Side-chain swaps in a minibinder against the 10 kDa chaperonin

Target, the 10 kDa chaperonin from Streptomycetaceae: MPDFHPKHDHLIVKPIGGSTPQDPARRKGEVVAVGPGRQLESGKPHPVDVKVGEKILFNSFAGSDIEVEGQAYVELPEDEVLALSAE

Starting binder, 92 residues: SKLPYSLAELIRAFQAQIKLLEELKDKLSPEEVGEEFKKGPNFKIVRAYEAERYGEPLEAFDRKVDEGMSKGLVDELILLLQKHLDRLLAAQ

This is the structural model for those sequences.
């Protein structure tokens, strides 16, 4: 596993399959890294609520695609998570 | 944000581009919708916002639009822009 250090409230997500015909708007992925959280105006951190290992849904246009060691990942702000996946 | 646009300018550009997509999606193919979407000054404002949000070069958004339109994802682009517009409106 690459050693990811996402900024602020960003997540690194490993895509799981593609969109389905029933839900072409959404990509699914597993969170593999989380950032330290946003820094509030007070200087205190606001931690990321999403945890490593959780599966999420997000918009197909959201995030930044990255490739590390031949594997595809997506860096995504936490507030662009549409839902946690029950699976 | 470090963009050279006011909050009001950003809101107006997003509203205009969402309206354009909604008008075109039932009239043109997704690829044609994408080409019209990428024209004009409102697109330039939207692409700058998107690039800054994801820390990417300006042209990255153009490629995302092209790829999404090749998959027919016009409604998904509208949903992304609407979410960003909602964030901008909340910041007023």
């Amino acid at each position: 596993m690459p050693d990811f250090h996402p900024k602020h409230d960003h997540l690194i997500v490993k895509p799981i399959g593609g969109s389905t015909p029933q839900d072409p708007a959404r990509r699914k992925g597993e969170v593999v890294a989380v950032g330290p959280g946003r820094q509030l105006e007070s200087g205190k951190p606001h931690p990321v609520d999403v945890k490593v290992g959780e599966k999420i849904l997000f918009n197909s246009f959201a995030g930044s695609d990255i490739e590390v060691e031949g594997q595809a990942y997506v860096e995504l702000p936490e507030d662009e998570v549409l839902a946690l996946s029950a699976e | 944000s470090k963009l050279p646009y006011s909050l009001a300018e950003l809101i107006r550009a997003f509203q205009a581009q969402i309206k354009l997509l909604e008008e075109l999606k039932d009239k043109l193919s997704p690829e044609e919708v994408g080409e019209e979407f990428k024209k004009g000054p409102n697109f330039k404002i939207v692409r700058a916002y998107e690039a800054e949000r994801y820390g990417e070069p300006l042209e990255a958004f153009d490629r995302k639009v092209d790829e999404g339109m090749s998959k027919g994802l016009v409604d998904e682009l509208i949903l992304l822009l609407q979410k960003h517009l909602d964030r901008l409106l909340a910041a007023q």

The site on the target includes a loop from S60 to G63 that carries the aromatic F61, with N59 and S64 on either side, P24 and A25 nearby, and an acidic pair, D79 and E80. The binder meets it with helices 3, 4 and 5 and their connecting loops. All structures and binding effects here are computed, not measured. Each variant is made from the incumbent, the best design so far, and every swap is in the binder.

M69 in helix 4 grazes target F61, and loop residue L73 rests on target P24 and F61. Could you tell me whether M69→L + L73→V improves the predicted affinity?

Result: No, predicted affinity is about steady, and the starting design stays. L69 still grazes target F61, while V73 lies against target A25 and F61. This patch seems to accept modest exchanges among nonpolar side chains.

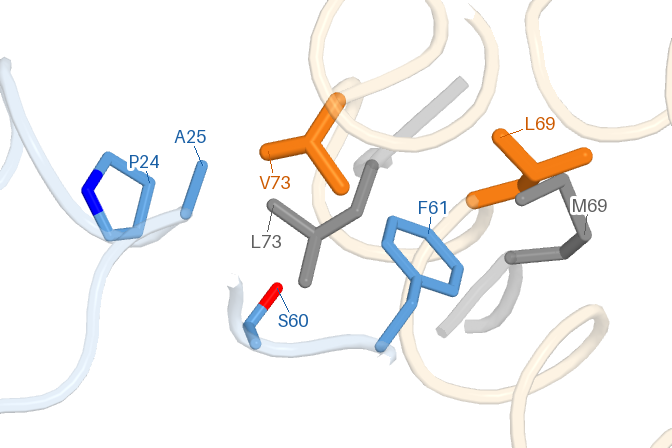
M69→L + L73→V near target P24, A25, S60 and F61, with old side chains in gray, new ones in orange and target residues in blue. Here and below, any dashes link polar atoms that lie close in one sampled model; the description keeps to bonds found in a majority of the models.

L77 in helix 5 leans on target F61. Hypothetically, would L77→K make binding worse or better?

Result: Neither, in the prediction, so leucine stays. K77 still lies against target F61, probably using the hydrocarbon part of its side chain. Binder K64 and E76 gain hydrogen bonds to the target's backbone, while L73 leaves target P24 and H84 loses its hydrogen bond to target E80, changes that may cancel.

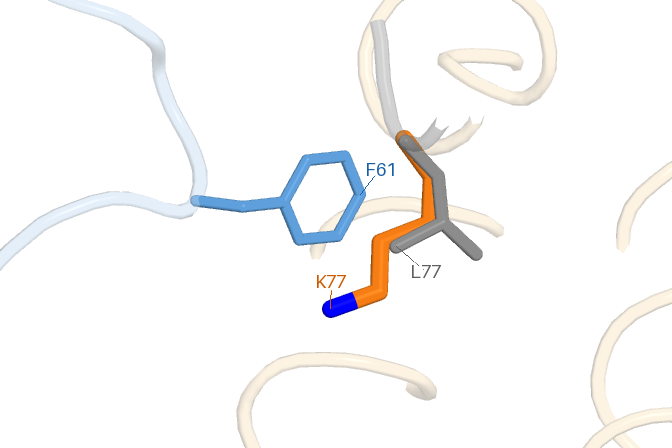
L77→K beside target F61.

In helix 3, R53 forms salt bridges with target D79 and E80, while Y54 nestles against target A62, G63, P77 and E80 and hydrogen-bonds to the last. Where does R53→N + Y54→V land relative to the incumbent?

Result: Far below it in predicted binding, and both swaps are dropped. The variant cannot be placed reliably on the target. Losing a positive charge and a broad ring beside the acidic pair is the likely cause, though their shares cannot be separated.

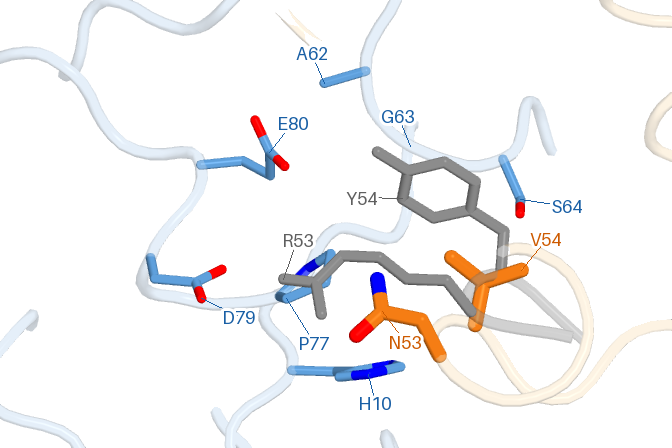
R53→N + Y54→V with target A62, G63, P77, D79 and E80.

In helix 5, E76 touches target A25 and F61 and makes a backbone hydrogen bond to target N59, while L80 sits against target N59, F61 and A62. Would you tell me whether E76→G + L80→H improves the computed affinity?

Result: Yes, computed affinity improves, and this variant becomes the incumbent. G76 keeps the backbone bond, and H80 touches target F61 and hydrogen-bonds to target E80, which a leucine side chain cannot do. The pose shifts: Y54 leaves target A62, and R53 trades target E80 for a salt bridge with target D9 and a backbone hydrogen bond to the like-charged target R38. Histidine may suit a spot between a ring and an acid, but either swap could be responsible.

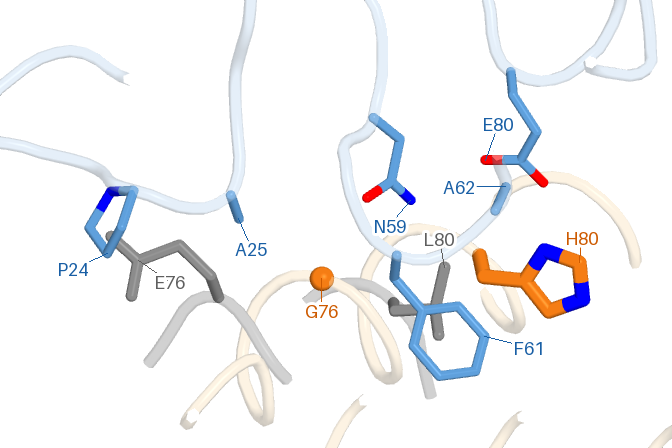
E76→G + L80→H with target A25, N59, F61, A62 and E80.

Binder H80 now spans target F61 and E80. Would H80→I make the binder worse or better at holding the target?

Result: Far worse, as modelled, so histidine stays. No dependable bound arrangement emerges. Isoleucine cannot make the hydrogen bond, but neither could the original leucine, so its branching close to the backbone may also fit poorly.

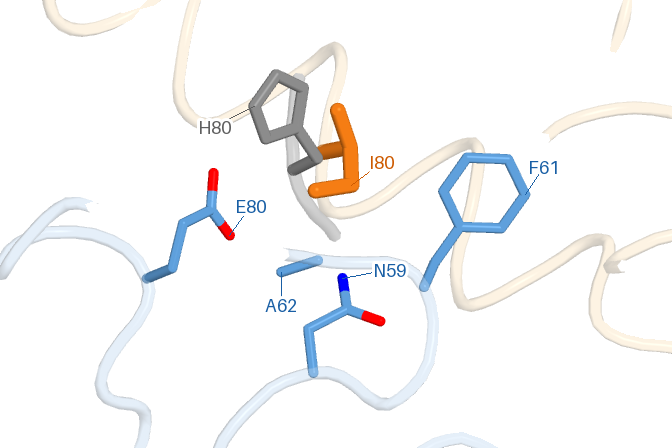
H80→I among target N59, F61, A62 and E80.

R87, late in helix 5, lies against target D79 in a salt bridge. Where does R87→P stand relative to the incumbent?

Result: On par in the prediction, and arginine is retained. P87 makes no lasting contact with the target. The salt bridge apparently adds little in this pose, and a helix-breaking proline may be tolerable so near the chain's end.

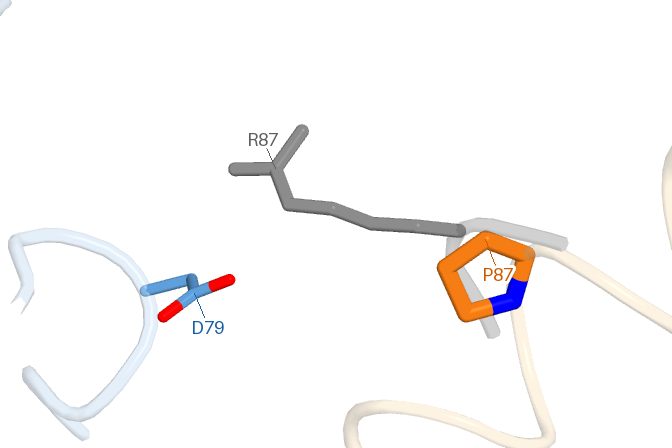
R87→P beside target D79.

Binder L77 still rests on target F61. I'd be obliged to know whether L77→Y improves the expected affinity: does it?

Result: No, expected affinity drops, and the swap is discarded. The variant's position on the target is uncertain. Since flexible lysine is tolerated here in the starting design, the trouble is plausibly the width and rigidity of the ring.

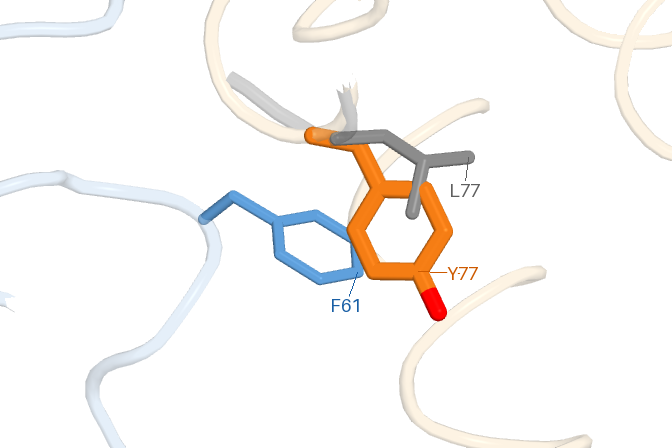
L77→Y near target F61, with the variant laid onto the earlier design's pose.

Binder G76 holds target N59 through a backbone hydrogen bond alone. Hypothetically, would G76→W make binding worse or better?

Result: Worse, by prediction, so glycine stays. W76 settles on target A25, but the bond to target N59 is gone. The binder shifts, with R53 returning from target D9 and R38 to target E80, and Y54 gaining target A62 and G63. Glutamate and glycine both allow the backbone bond, which suggests that tryptophan's bulk displaces this part of the helix.

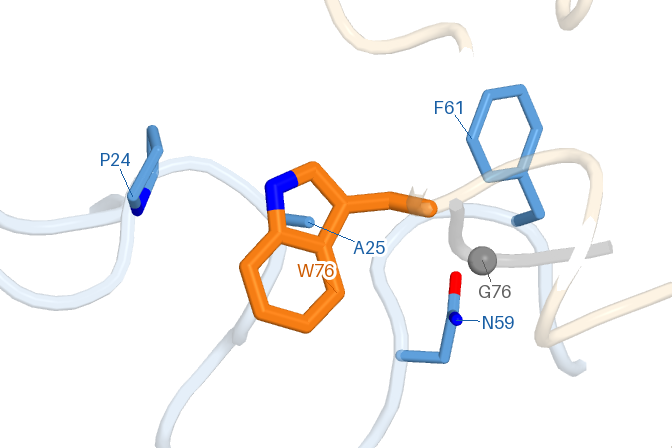
G76→W with target P24, A25, N59 and F61.

Where does L77→F, which replaces the helix 5 leucine lying on target F61, land relative to the incumbent?

Result: Far below it in computed binding, and leucine stays. No trustworthy pose is found. Phenylalanine lacks tyrosine's hydroxyl and still fares badly, pointing to the ring itself as the likely misfit.

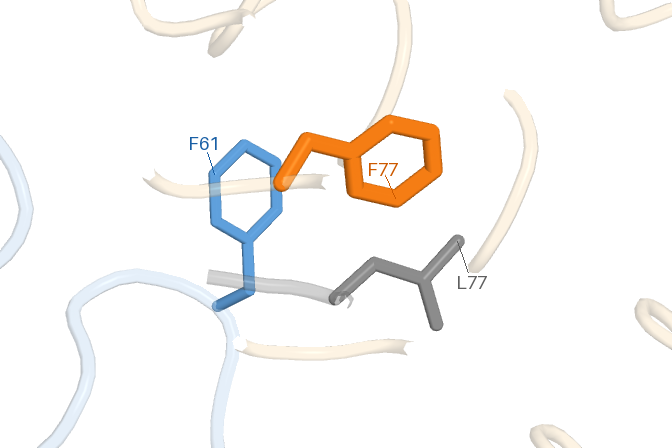
L77→F beside target F61.

The binder's own F61, in helix 4, touches the target's F61, and binder L73 now lies on target P24, A25 and S60. Could you say whether F61→I + L73→F improves the modelled affinity?

Result: No, modelled affinity drops, and neither swap is kept. I61 has no stable target contact, F73 touches target S60 and F61, and R53 loses target D9 and R38. The lost contact between rings may matter, as may uncovering target P24 and A25, but the paired swaps leave that open.

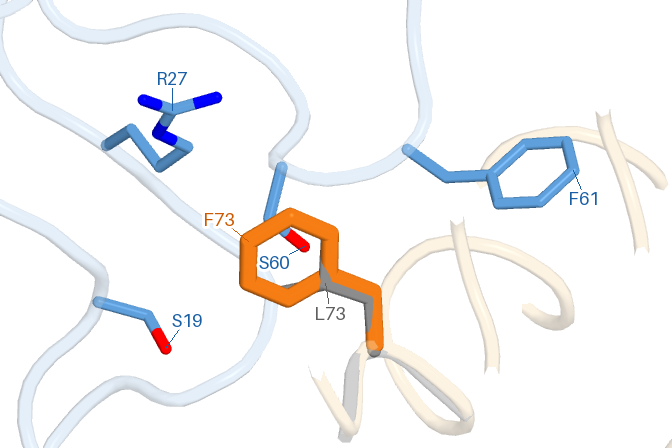
L73→F near target S19, R27, S60 and F61, with the old binder laid onto the new pose.

Binder R87 pairs with target D79. Would reversing its charge with R87→D make binding worse or better?

Result: Neither better nor worse, as computed, and the incumbent stands. D87 has no persistent target contact, and R53 no longer leans on target R38. The short aspartate probably stays too far from the target's acids to be repelled much.

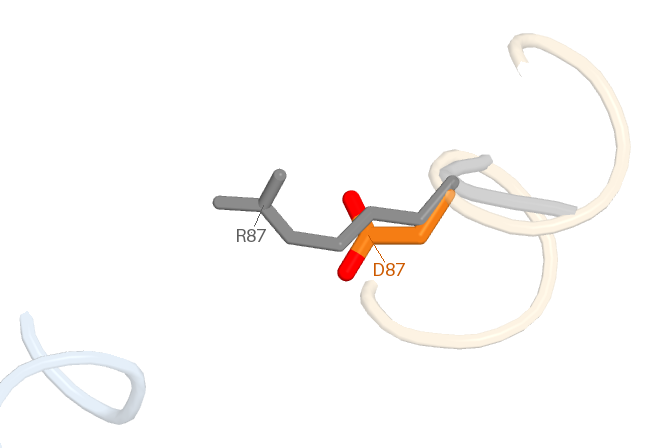
R87→D, with the old binder laid onto the new pose and no target residue close enough to draw.

L79 in helix 5 sits against target L82. Where does L79→A fall relative to the incumbent?

Result: Above it in predicted binding, making this the new incumbent. A79 only brushes target N59, but the pose shifts. R53 leaves target D9 and R38 and regains its salt bridge with target E80, and Y54 returns to target A62. Trimming the leucine may let helix 3 seat better, although similar contacts accompany G76→W and so cannot be the whole explanation.

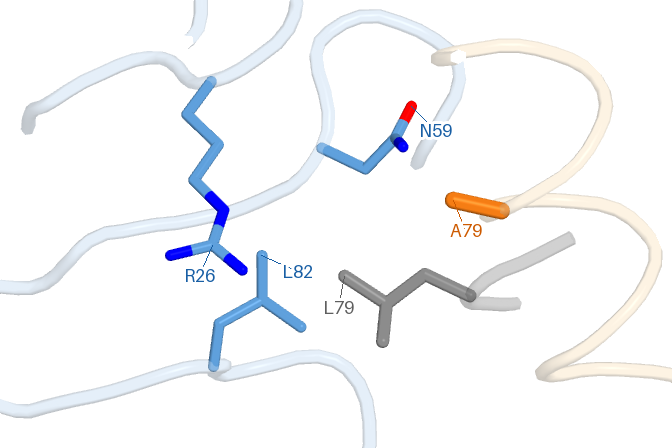
L79→A with target R26, N59 and L82.

Binder A79 makes only glancing contact with target N59. Might I ask whether A79→E improves the predicted affinity?

Result: Yes, predicted affinity improves, and the glutamate is carried forward. Binder E79 lightly touches target R26 and N59. Attraction to the positive arginine is plausible, but no salt bridge appears, and such faint contacts do not fully explain the gain.

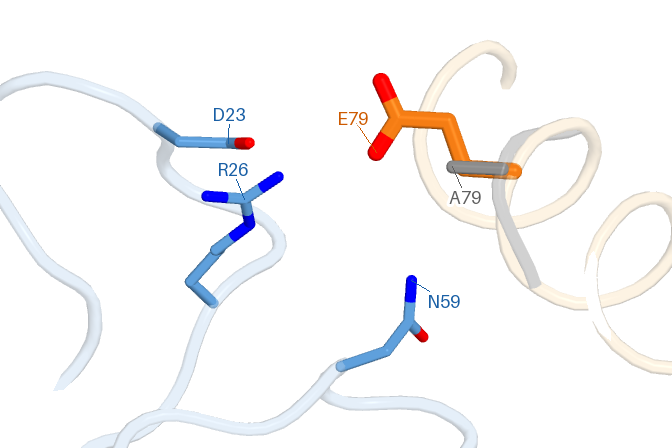
A79→E near target D23, R26 and N59.

Binder R87 now lies against both target D79 and E80, forming salt bridges with them and a hydrogen bond to the backbone of target D79. Hypothetically, would R87→E make binding worse or better?

Result: Far worse, in the prediction, so arginine stays. E87 puts a negative charge close to target D79, and H80 loses target N59. New hydrogen bonds from binder K83 and H84 to the acidic pair do not compensate. Proline and aspartate are tolerated in an earlier pose where R87 does less; here the swap likely removes a substantial anchor and adds repulsion.

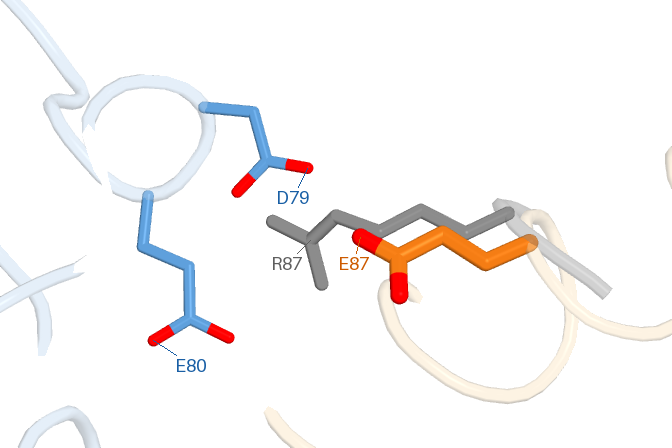
R87→E beside target D79 and E80.

Y54 in helix 3 covers target A62, G63 and P77, and both touches and hydrogen-bonds to target E80. Where does Y54→N land relative to the incumbent?

Result: Below it in modelled binding, and tyrosine stays. N54 reaches only target G63. Binder K64 and M69 gain contact with target F61, but R87 no longer lies against target E80, and binder E67 nears the like-charged target D65. Asparagine seems too small to fill the space that tyrosine occupies.

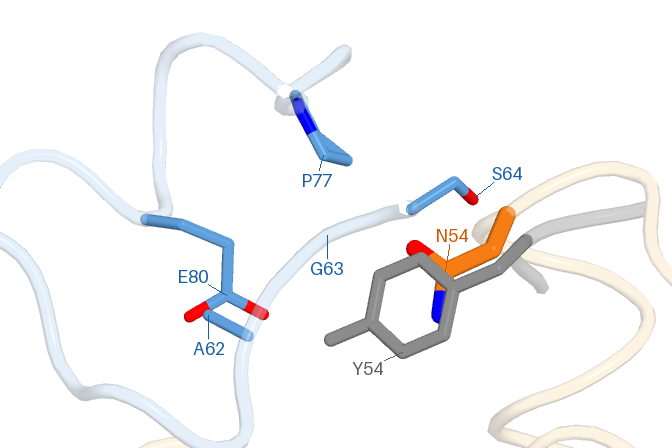
Y54→N with target A62, G63, S64, P77 and E80.

P57, in the loop after helix 3, has no regular contact with the target. Could you tell me whether P57→E improves the computed affinity?

Result: No, computed affinity is about steady, and proline stays. E57 finds no lasting partner either, as one would expect of a position outside the interface.

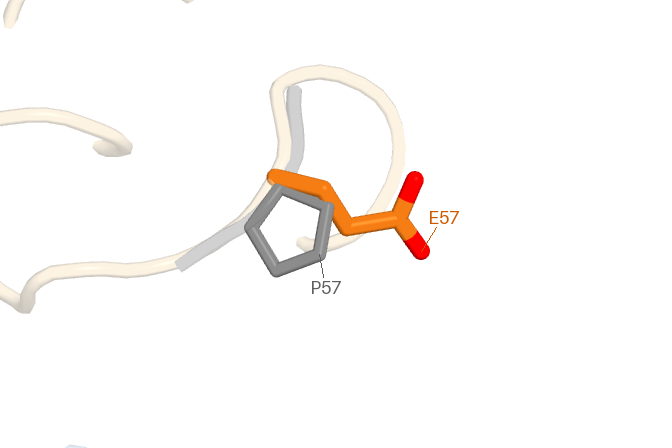
P57→E, with no target residue close enough to draw.

The best design overall carries E76→G + L79→E + L80→H, has a confidently modelled interface, and is predicted to bind far better than the start: SKLPYSLAELIRAFQAQIKLLEELKDKLSPEEVGEEFKKGPNFKIVRAYEAERYGEPLEAFDRKVDEGMSKGLVDGLIEHLQKHLDRLLAAQ

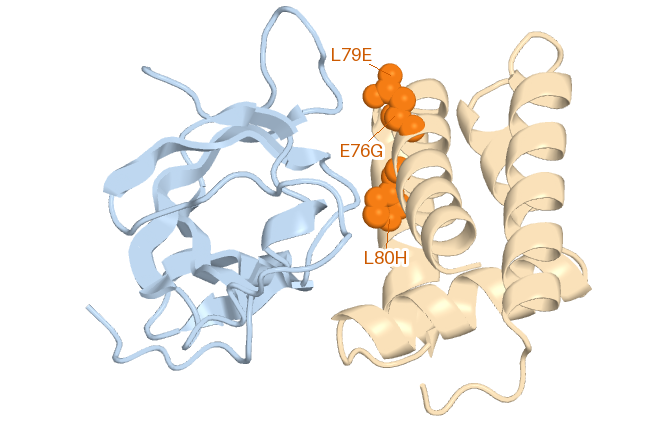
The whole final complex, with the target in pale blue, the binder in pale orange and side chains that differ from the start as orange spheres.

The predictions favor a binder that meets target D79 and E80 with positive charge, supplied by R53 and R87, and with a large hydrogen-bonding ring, Y54. In the final pose they disfavor glutamate at binder position 87 and a small polar residue at 54. Binder E56 and K64 add hydrogen bonds to target S64 and the backbone of target G63, though neither is tested by a swap.

Around target F61, they favor aliphatic side chains at binder positions 73 and 77, with the binder's own F61 left in place. Along helix 5 they prefer histidine at 80 together with glycine at 76, whose backbone holds target N59, and glutamate over alanine or leucine at 79, near target R26. The side chains to avoid on that helix are tryptophan at 76, aromatic rings at 77 and isoleucine at 80.